# Mutating a helical minibinder against a Rhodotorula GSKIP domain protein

The target is a GSKIP domain-containing protein from the yeast Rhodotorula. Its site lies mainly along a helix, where the hydrophobic Ile95, Leu98, Leu102 and Val105 run between charged residues: Glu91 and Arg94 at one end, Glu108 and Arg109 at the other.

Target sequence: MPSTFAAGELEQALSEIPWGIRTHQLLPDDPSTPSAARAEIALLDDDESAVSVACAESGWAIVGSRGRCMKPGRSFDTLDDLLLAISPAFETARINKLMEKLAGVAQERGERAHDLHDEGPEAAHAP

The binder is an 84-residue miniprotein that lays two helices against this surface.

Starting binder sequence: QKEKEYTEEELEELYKEIEEIMALLRSIMEHARKRAEAAKGKDEKAEEWIEQLLEAFKEAMKFLEEQREEIDEAIEKIRKEKKQ

Here is the predicted structure of the unmutated complex.
């Protein structure tokens, strides 16, 4: 059984990046690593690419893959670091998400800037 | 056309959204800094490109910080009026 900490960390990390992956699925415990929580992550890179990851106190590791050859064994500090190492589409999605959010804030604040731009001395009757 | 007035709840929601964006931006900048350091002395063109991106990200962070400050001041004003 994975620890409550590992399962909680796995679910939290996945909940923070839905925009950067296609889907995810929690996986059953692996008897060979009982303290780790596992998930399969379908990548944005293509319809067939997926990675299985394990989250433990020691960090995040790749424990399997489908569709693309990936090197297991190395530990990562965060799920983001792991995905950045193997998924160019995740890296692109992060930047696109940032740009989308910045544009949304700029539009919201632009309505306010538009009002300030109206400096005419007599705008009282302008429809 | 009158300036739209925000409720306290709308301002708090925008504040949270800005903080989420700032957290994402900080994460992207940290990764970019690691990429630039890895390229240092090995791929000058890549390092230069990443450093240009980092400058743009710094300007975006400054914009978000200014927006957060404006919103915080607006929230404080509303809260003071409610205590009357």
């Amino acid at each position: 059984m994975p620890s409550t900490f590992a399962a909680g960390e796995l679910e939290q990390a996945l909940s923070e990046i839905p925009w950067g992956i296609r889907t995810h699925q929690l996986l059953p415990d692996d008897p060979s690593t009982p303290s780790a929580a596992r998930a399969e992550i379908a990548l944005l890179d293509d319809d067939e690419s997926a990675v299985s990851v394990a989250c433990a106190e020691s960090g995040w590791a790749i424990v399997g893959s489908r569709g693309r050859c990936m090197k297991p064994g190395r530990s990562f500090d965060t799920l983001d670091d792991l995905l950045l190492a193997i998924s160019p589409a995740f890296e692109t999605a992060r930047i696109n998400k940032l740009m989308e959010k910045l544009a949304g804030v700029a539009q919201e604040r632009g309505e306010r800037a538009h009002d300030l731009h109206d400096e005419g001395p007599e705008a009282a009757h302008a429809p | 056309q009158k300036e739209k007035e925000y409720t306290e709840e709308e301002l708090e929601e925008l504040y949270k959204e800005i903080e989420e964006i700032m957290a994402l931006l900080r994460s992207i900048m940290e990764h970019a800094r690691k990429r630039a350091e890895a390229a240092k002395g090995k791929d000058e063109k890549a390092e230069e490109w990443i450093e240009q991106l980092l400058e743009a990200f710094k300007e975006a962070m400054k914009f978000l910080e200014e927006q957060r400050e404006e919103i915080d001041e607006a929230i404080e004003k509303i809260r003071k009026e409610k205590k009357q």

All structures and outcomes here are computed, and none has been tested experimentally. Each mutant is made from the current lead, the best binder so far, and compared with it.

## Glu17 to Gln, Glu66 to Thr and Ala74 to Glu

This mutant scores above the starting design and becomes the current lead. Positions 17 and 66 make no steady target contact before or after. On the second helix, Glu74 forms a salt bridge to target Arg109, where alanine made no contact. That bridge is the likeliest explanation, although the mutations were made together.

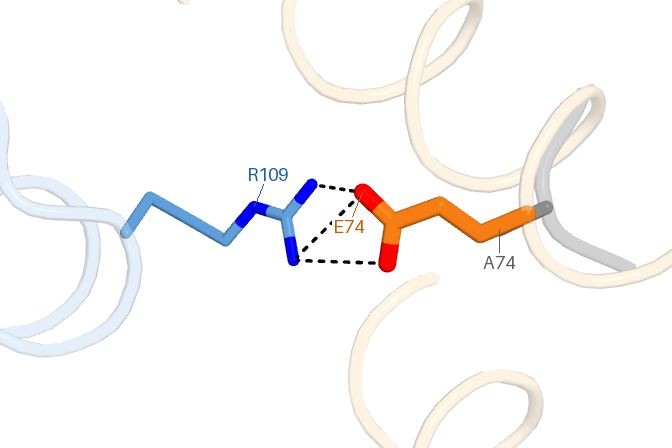
Ala74 to Glu beside target Arg109, with the old binder laid onto the new pose, the old side chain gray, the new one orange and target residues blue. Here and below, any dashes link polar atoms that lie close in one sampled model; some don't hold up in repeat predictions, and the text doesn't count them.

## Leu14 to Tyr

The mutant is expected to be a weaker binder. Leu14, on the first helix, lies against target Glu108 and Arg109, whereas tyrosine keeps only Glu108. Binder Tyr6 also loses its packing with Glu108, and binder Glu74 its salt bridge, suggesting that the ring disturbs this end of the site.

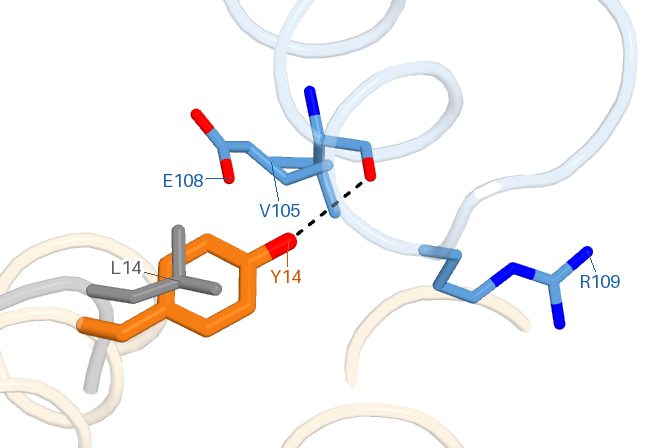
Leu14 to Tyr, with target Val105, Glu108 and Arg109.

## Leu25 to Ile

Isoleucine scores below leucine at this first-helix position. Both touch target Leu98, while binder Leu24 gains contact with target Arg94 and binder His31 stops packing against target Glu91. Branching nearer the backbone may alter the fit, but the contacts offer no clear cause.

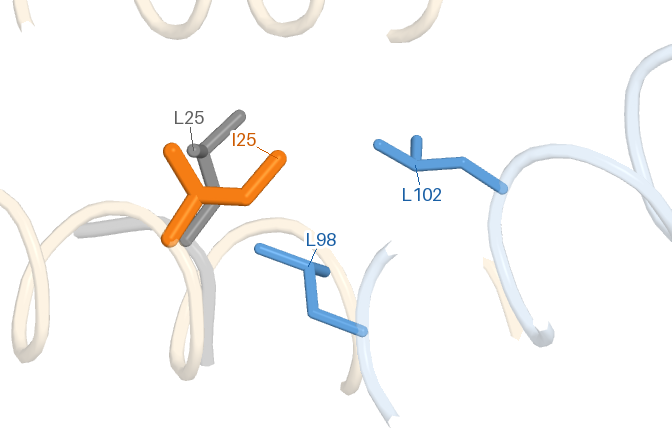
Leu25 to Ile, with target Leu98 and Leu102.

## Glu74 to Arg

Reversing this charge is expected to weaken binding. The salt bridge to target Arg109 gives way to two positive groups close together. Both the lost attraction and the added repulsion probably contribute.

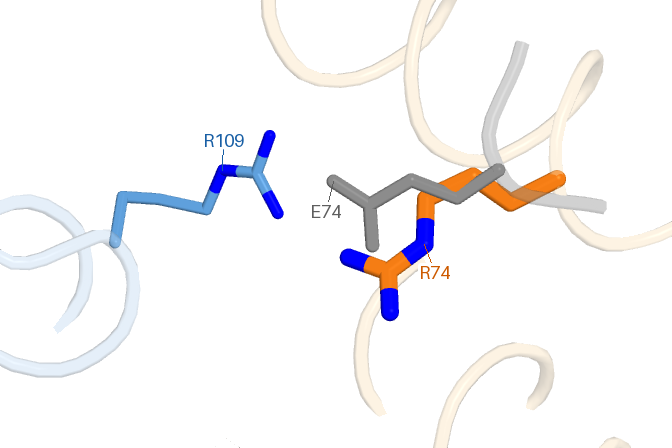
Glu74 to Arg beside target Arg109.

## Ile21 to Val

This mutant scores about level with the current lead, which stays. Valine preserves the first helix's contacts with target Lys101 and Leu102, so the extra carbon of isoleucine seems dispensable. Elsewhere, binder Arg35 loses its packing against target Glu91.

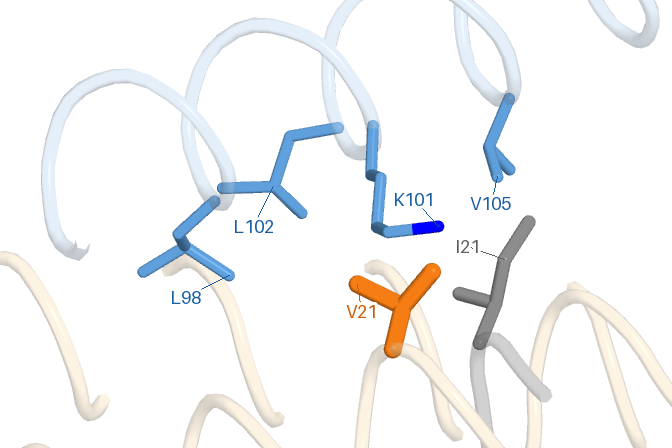
Ile21 to Val among target Leu98, Lys101, Leu102 and Val105.

## Ala56 to Asn

Predicted binding is essentially unchanged, and the mutation is not kept. Unlike alanine, Asn56 on the second helix reaches target Glu119 and hydrogen bonds to its backbone, while binder Trp49 meets target Pro121. These contacts may add little because the target's tail is probably flexible.

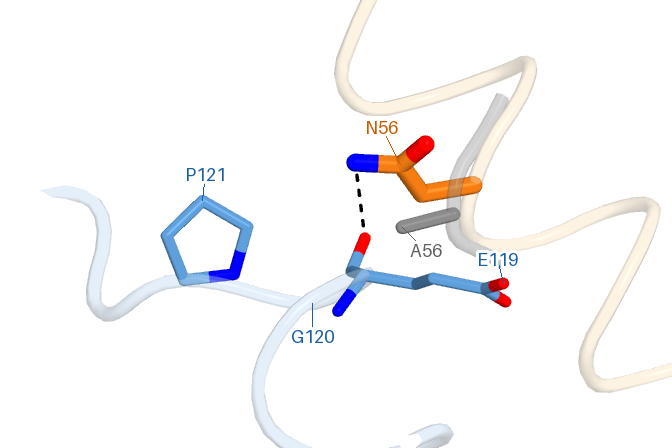
Ala56 to Asn, with target Glu119, Gly120 and Pro121.

## Tyr6 to Arg, Arg35 to Ile and Glu74 to Tyr

Together these mutations score far below the current lead. They remove the loop tyrosine's hydrogen bonds and packing with target Glu108, the salt bridge from Arg35 to target Glu91, and that from Glu74 to target Arg109. The mutant cannot be placed reliably on the target, so its contacts are unknown. Losing polar anchors at both ends of the site is a plausible cause.

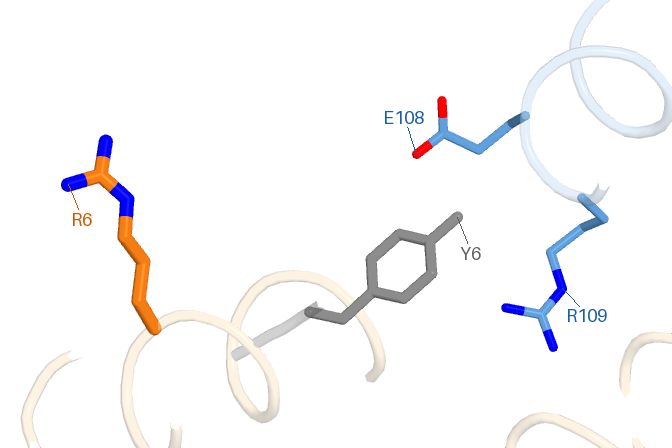
Tyr6 to Arg near target Glu108 and Arg109, with the mutant laid onto the earlier pose.

## Tyr6 to Val, His31 to Tyr and Glu59 to Lys

The mutant roughly matches the current lead's score and is set aside. Val6 gives up the contacts with target Glu108, and Lys59 loses a marginal one with target Glu119. Tyr31, on the first helix, still rests against target Leu84 and Glu91, without histidine's hydrogen bond to the latter. Tyr6 thus appears replaceable, at least in this combination.

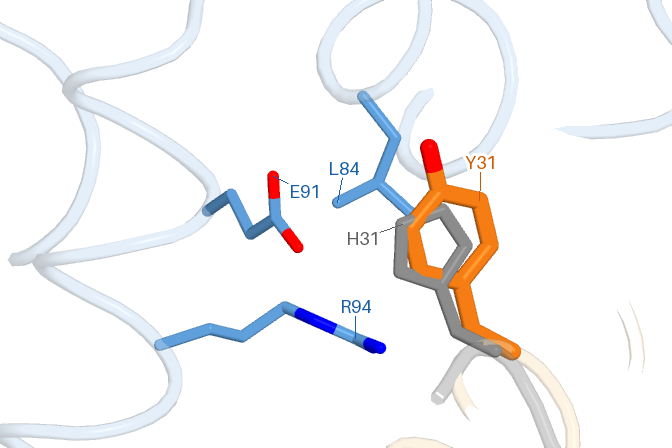
His31 to Tyr, with target Leu84, Glu91 and Arg94.

## Ile21 to Met

With methionine, the design is expected to be a weaker binder. The longer chain keeps target Lys101 and Leu102 and adds Val105, and binder Phe63 gains Leu102. However, binder Ile18 loses Val105, Leu14 loses target Glu108, and Tyr6 loses a hydrogen bond to that glutamate. The added reach seems to displace its neighbours.

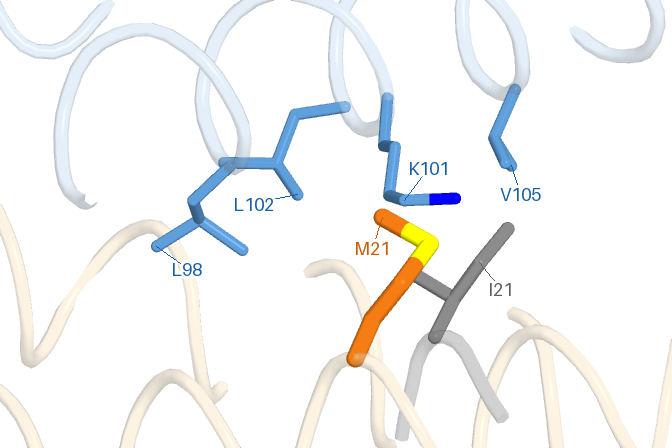
Ile21 to Met among target Leu98, Lys101, Leu102 and Val105.

## Glu59 to Asp

Shortening this second-helix acid leaves the score about where it was, and the current lead stands. Glutamate only grazes target Glu119 and aspartate makes no steady contact, so little is at stake.

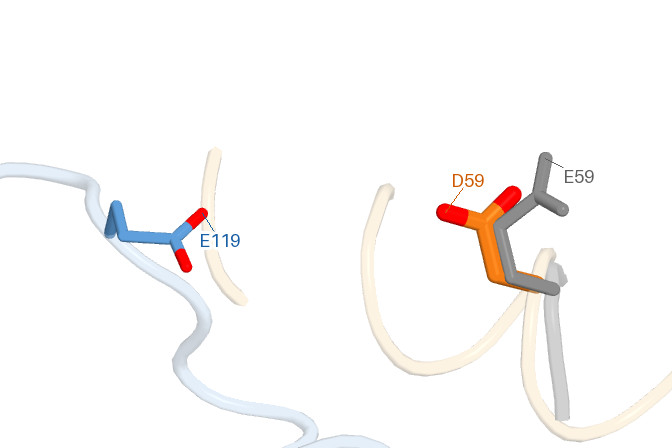
Glu59 to Asp near target Glu119.

## Leu24 to Ser, Phe57 to Gly and Glu59 to Lys

A much weaker binder is predicted. Leu24 and Phe57 cover target Leu98 from opposite helices, but serine only brushes Leu98 and Arg94, and Gly57 and Lys59 make no steady contact. The binder shifts, with Leu14 leaving target Glu108 and His31 no longer packed against target Glu91. Since Lys59 was tolerated earlier, the lost hydrophobic cover is the likelier cause, and glycine may also destabilize the helix.

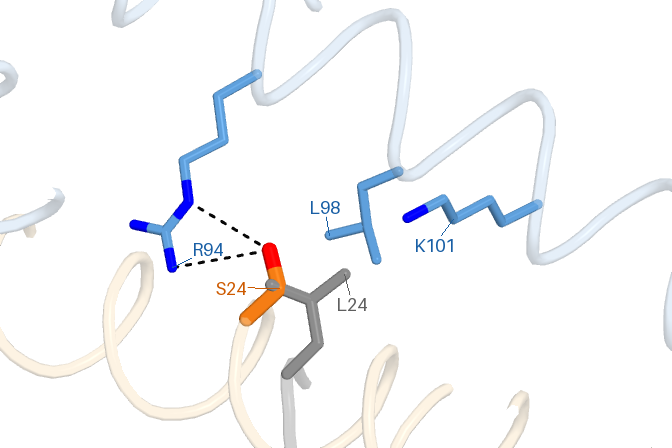
Leu24 to Ser, with target Arg94, Leu98 and Lys101.

## Leu24 to Phe

Phenylalanine scores above leucine, and this mutant becomes the current lead. Where leucine packed only against target Leu98, the ring also reaches Trp19, Arg94, Lys97 and Lys101. The tryptophan and the aliphatic stems of these basic residues suit a broad nonpolar side chain. That gain apparently outweighs the contacts lost between binder Ile21 and target Leu102, and binder Ile28 and target Ile95.

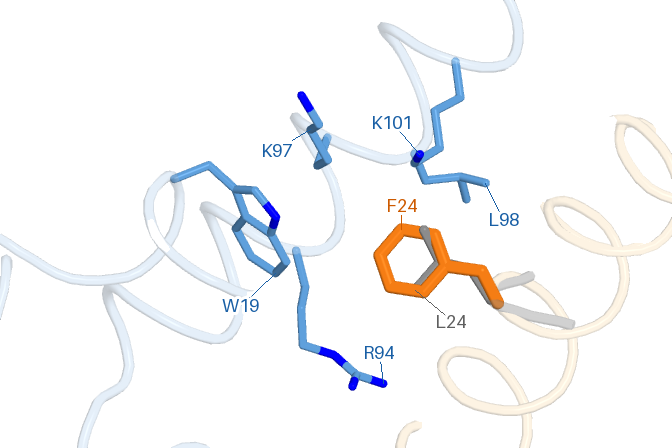
Leu24 to Phe among target Trp19, Arg94, Lys97, Leu98 and Lys101.

## Ala60 to Phe

Expected binding hardly moves, so alanine stays. On the second helix, Phe60 retains target Leu102 and adds Met99. There seems to be room for a ring here, but little reward.

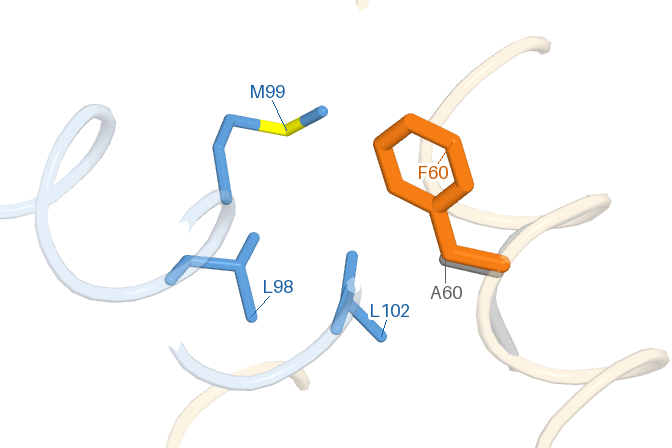
Ala60 to Phe, with target Leu98, Met99 and Leu102.

## Phe24 to Tyr, His31 to Asn and Ala60 to Met

This combination scores far below the current lead. Tyr24 hydrogen bonds to the backbone of target Arg94 and keeps Leu98 and Lys101, but loses Trp19 and Lys97. Asn31 still touches target Leu84, Met60 adds target Met99 to Leu102, and binder Lys4 loses its salt bridge to target Glu108. The hydroxyl may pull the ring out of place, though no mutation is tested alone.

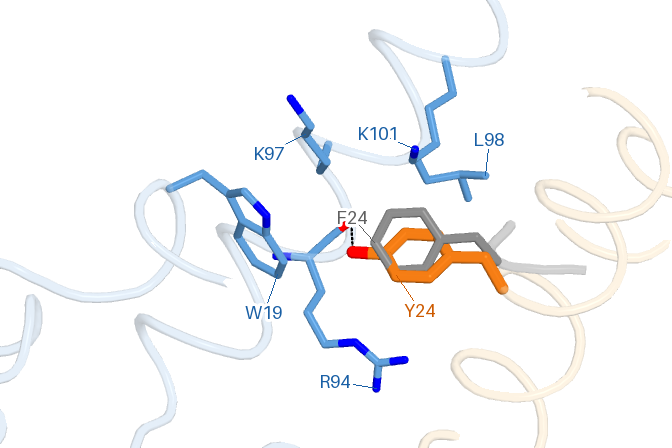
Phe24 to Tyr, with target Trp19, Arg94, Lys97, Leu98 and Lys101.

## His31 to Gly

The glycine mutant is expected to bind more weakly. It loses histidine's contact with target Leu84, although binder Ile71 now meets target Arg109. Lost packing and glycine's poor helix propensity could both matter.

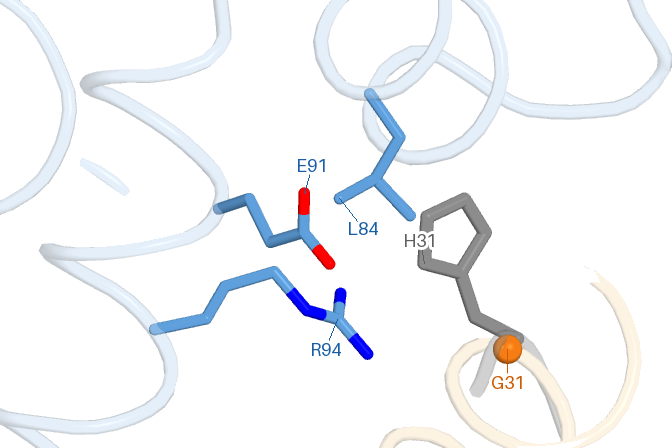
His31 to Gly, with target Leu84, Glu91 and Arg94.

## Ala60 to Gln, Gln67 to Glu and Glu70 to Gln

The score is comparable to that of the current lead, which is retained. Gln60 keeps alanine's contact with target Leu102. On the same helix, Glu67 turns a hydrogen bond with target Arg109 into a salt bridge but sits near the like-charged target Glu111, while Gln70 gives up its bridge to Arg109. In effect, the charge pair moves one helical turn.

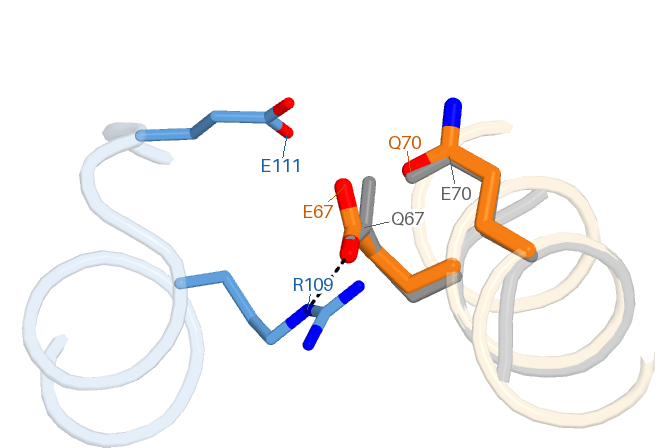
Gln67 to Glu and Glu70 to Gln beside target Arg109 and Glu111, with the old binder laid onto the new pose.

## Lys16 to Ala, Ala23 to Pro and Phe63 to Trp

No appreciable change in binding is predicted, and none of these is kept. Positions 16 and 23 remain without steady contacts. Trp63 keeps target Val105 and Ala106, adds Glu111 and Leu116, and hydrogen bonds to Glu111. Binder Gln17 and Ile71 gain target Val105 and Arg109 respectively, while binder Ala60 loses Leu102. Proline within the first helix may offset any benefit.

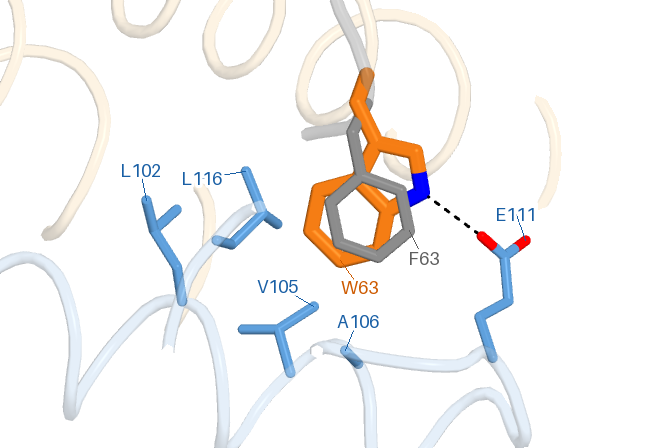
Phe63 to Trp among target Leu102, Val105, Ala106, Glu111 and Leu116, with the old binder laid onto the new pose.

## Leu11 to Lys, Ile21 to Val and Glu70 to Pro

These mutations score below the current lead. Lys11 loses leucine's faint contact with target Arg109, and Pro70 forfeits a salt bridge to it. Val21 touches target Leu102 as well as Lys101, and binder Gln17 and Gln67 gain target Val105, but binder Lys4 and Tyr6 lose interactions with target Glu108. Valine alone was neutral in the previous lead, which points tentatively to the other two mutations.

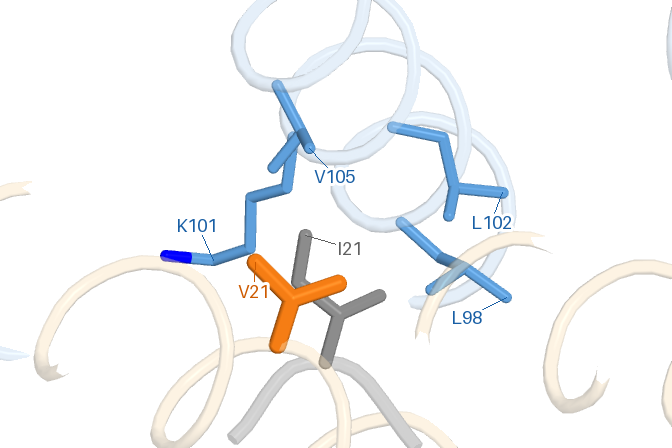
Ile21 to Val, with target Leu98, Lys101, Leu102 and Val105.

## The resulting binder and what the predictions favor

The best design carries Glu17 to Gln, Leu24 to Phe, Glu66 to Thr and Ala74 to Glu. It scores above the start, and its interface is predicted with confidence.

Final binder sequence: QKEKEYTEEELEELYKQIEEIMAFLRSIMEHARKRAEAAKGKDEKAEEWIEQLLEAFKEAMKFLETQREEIDEEIEKIRKEKKQ

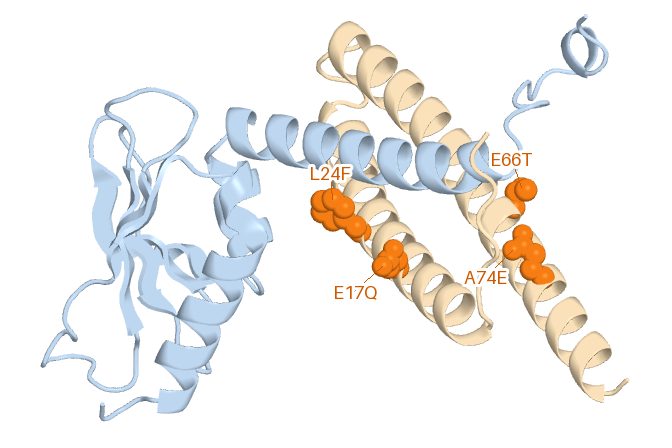
The final complex, with the target pale blue, the binder pale orange and side chains that differ from the start as orange spheres.

The predictions favor a hydrophobic centre flanked by complementary charges. Binder Phe24, Leu25, Ile28 and Phe57 surround target Leu98, with the ring at 24 extending to target Trp19. Binder Ile18, Phe63 and Leu64 cover target Val105. Leucine is preferred at 14 and 25, isoleucine or valine at 21, and a ring such as histidine or tyrosine appears suitable at 31, against target Leu84. At the ends, target Arg109 is met by binder Glu70 and Glu74, and target Glu91 by binder Arg35.

The same predictions argue against a positive charge at 74, tyrosine at 14, methionine at 21, glycine at 31, and stripping the cover from target Leu98. Extra contacts from position 60, or with the target's tail, bring no clear predicted gain.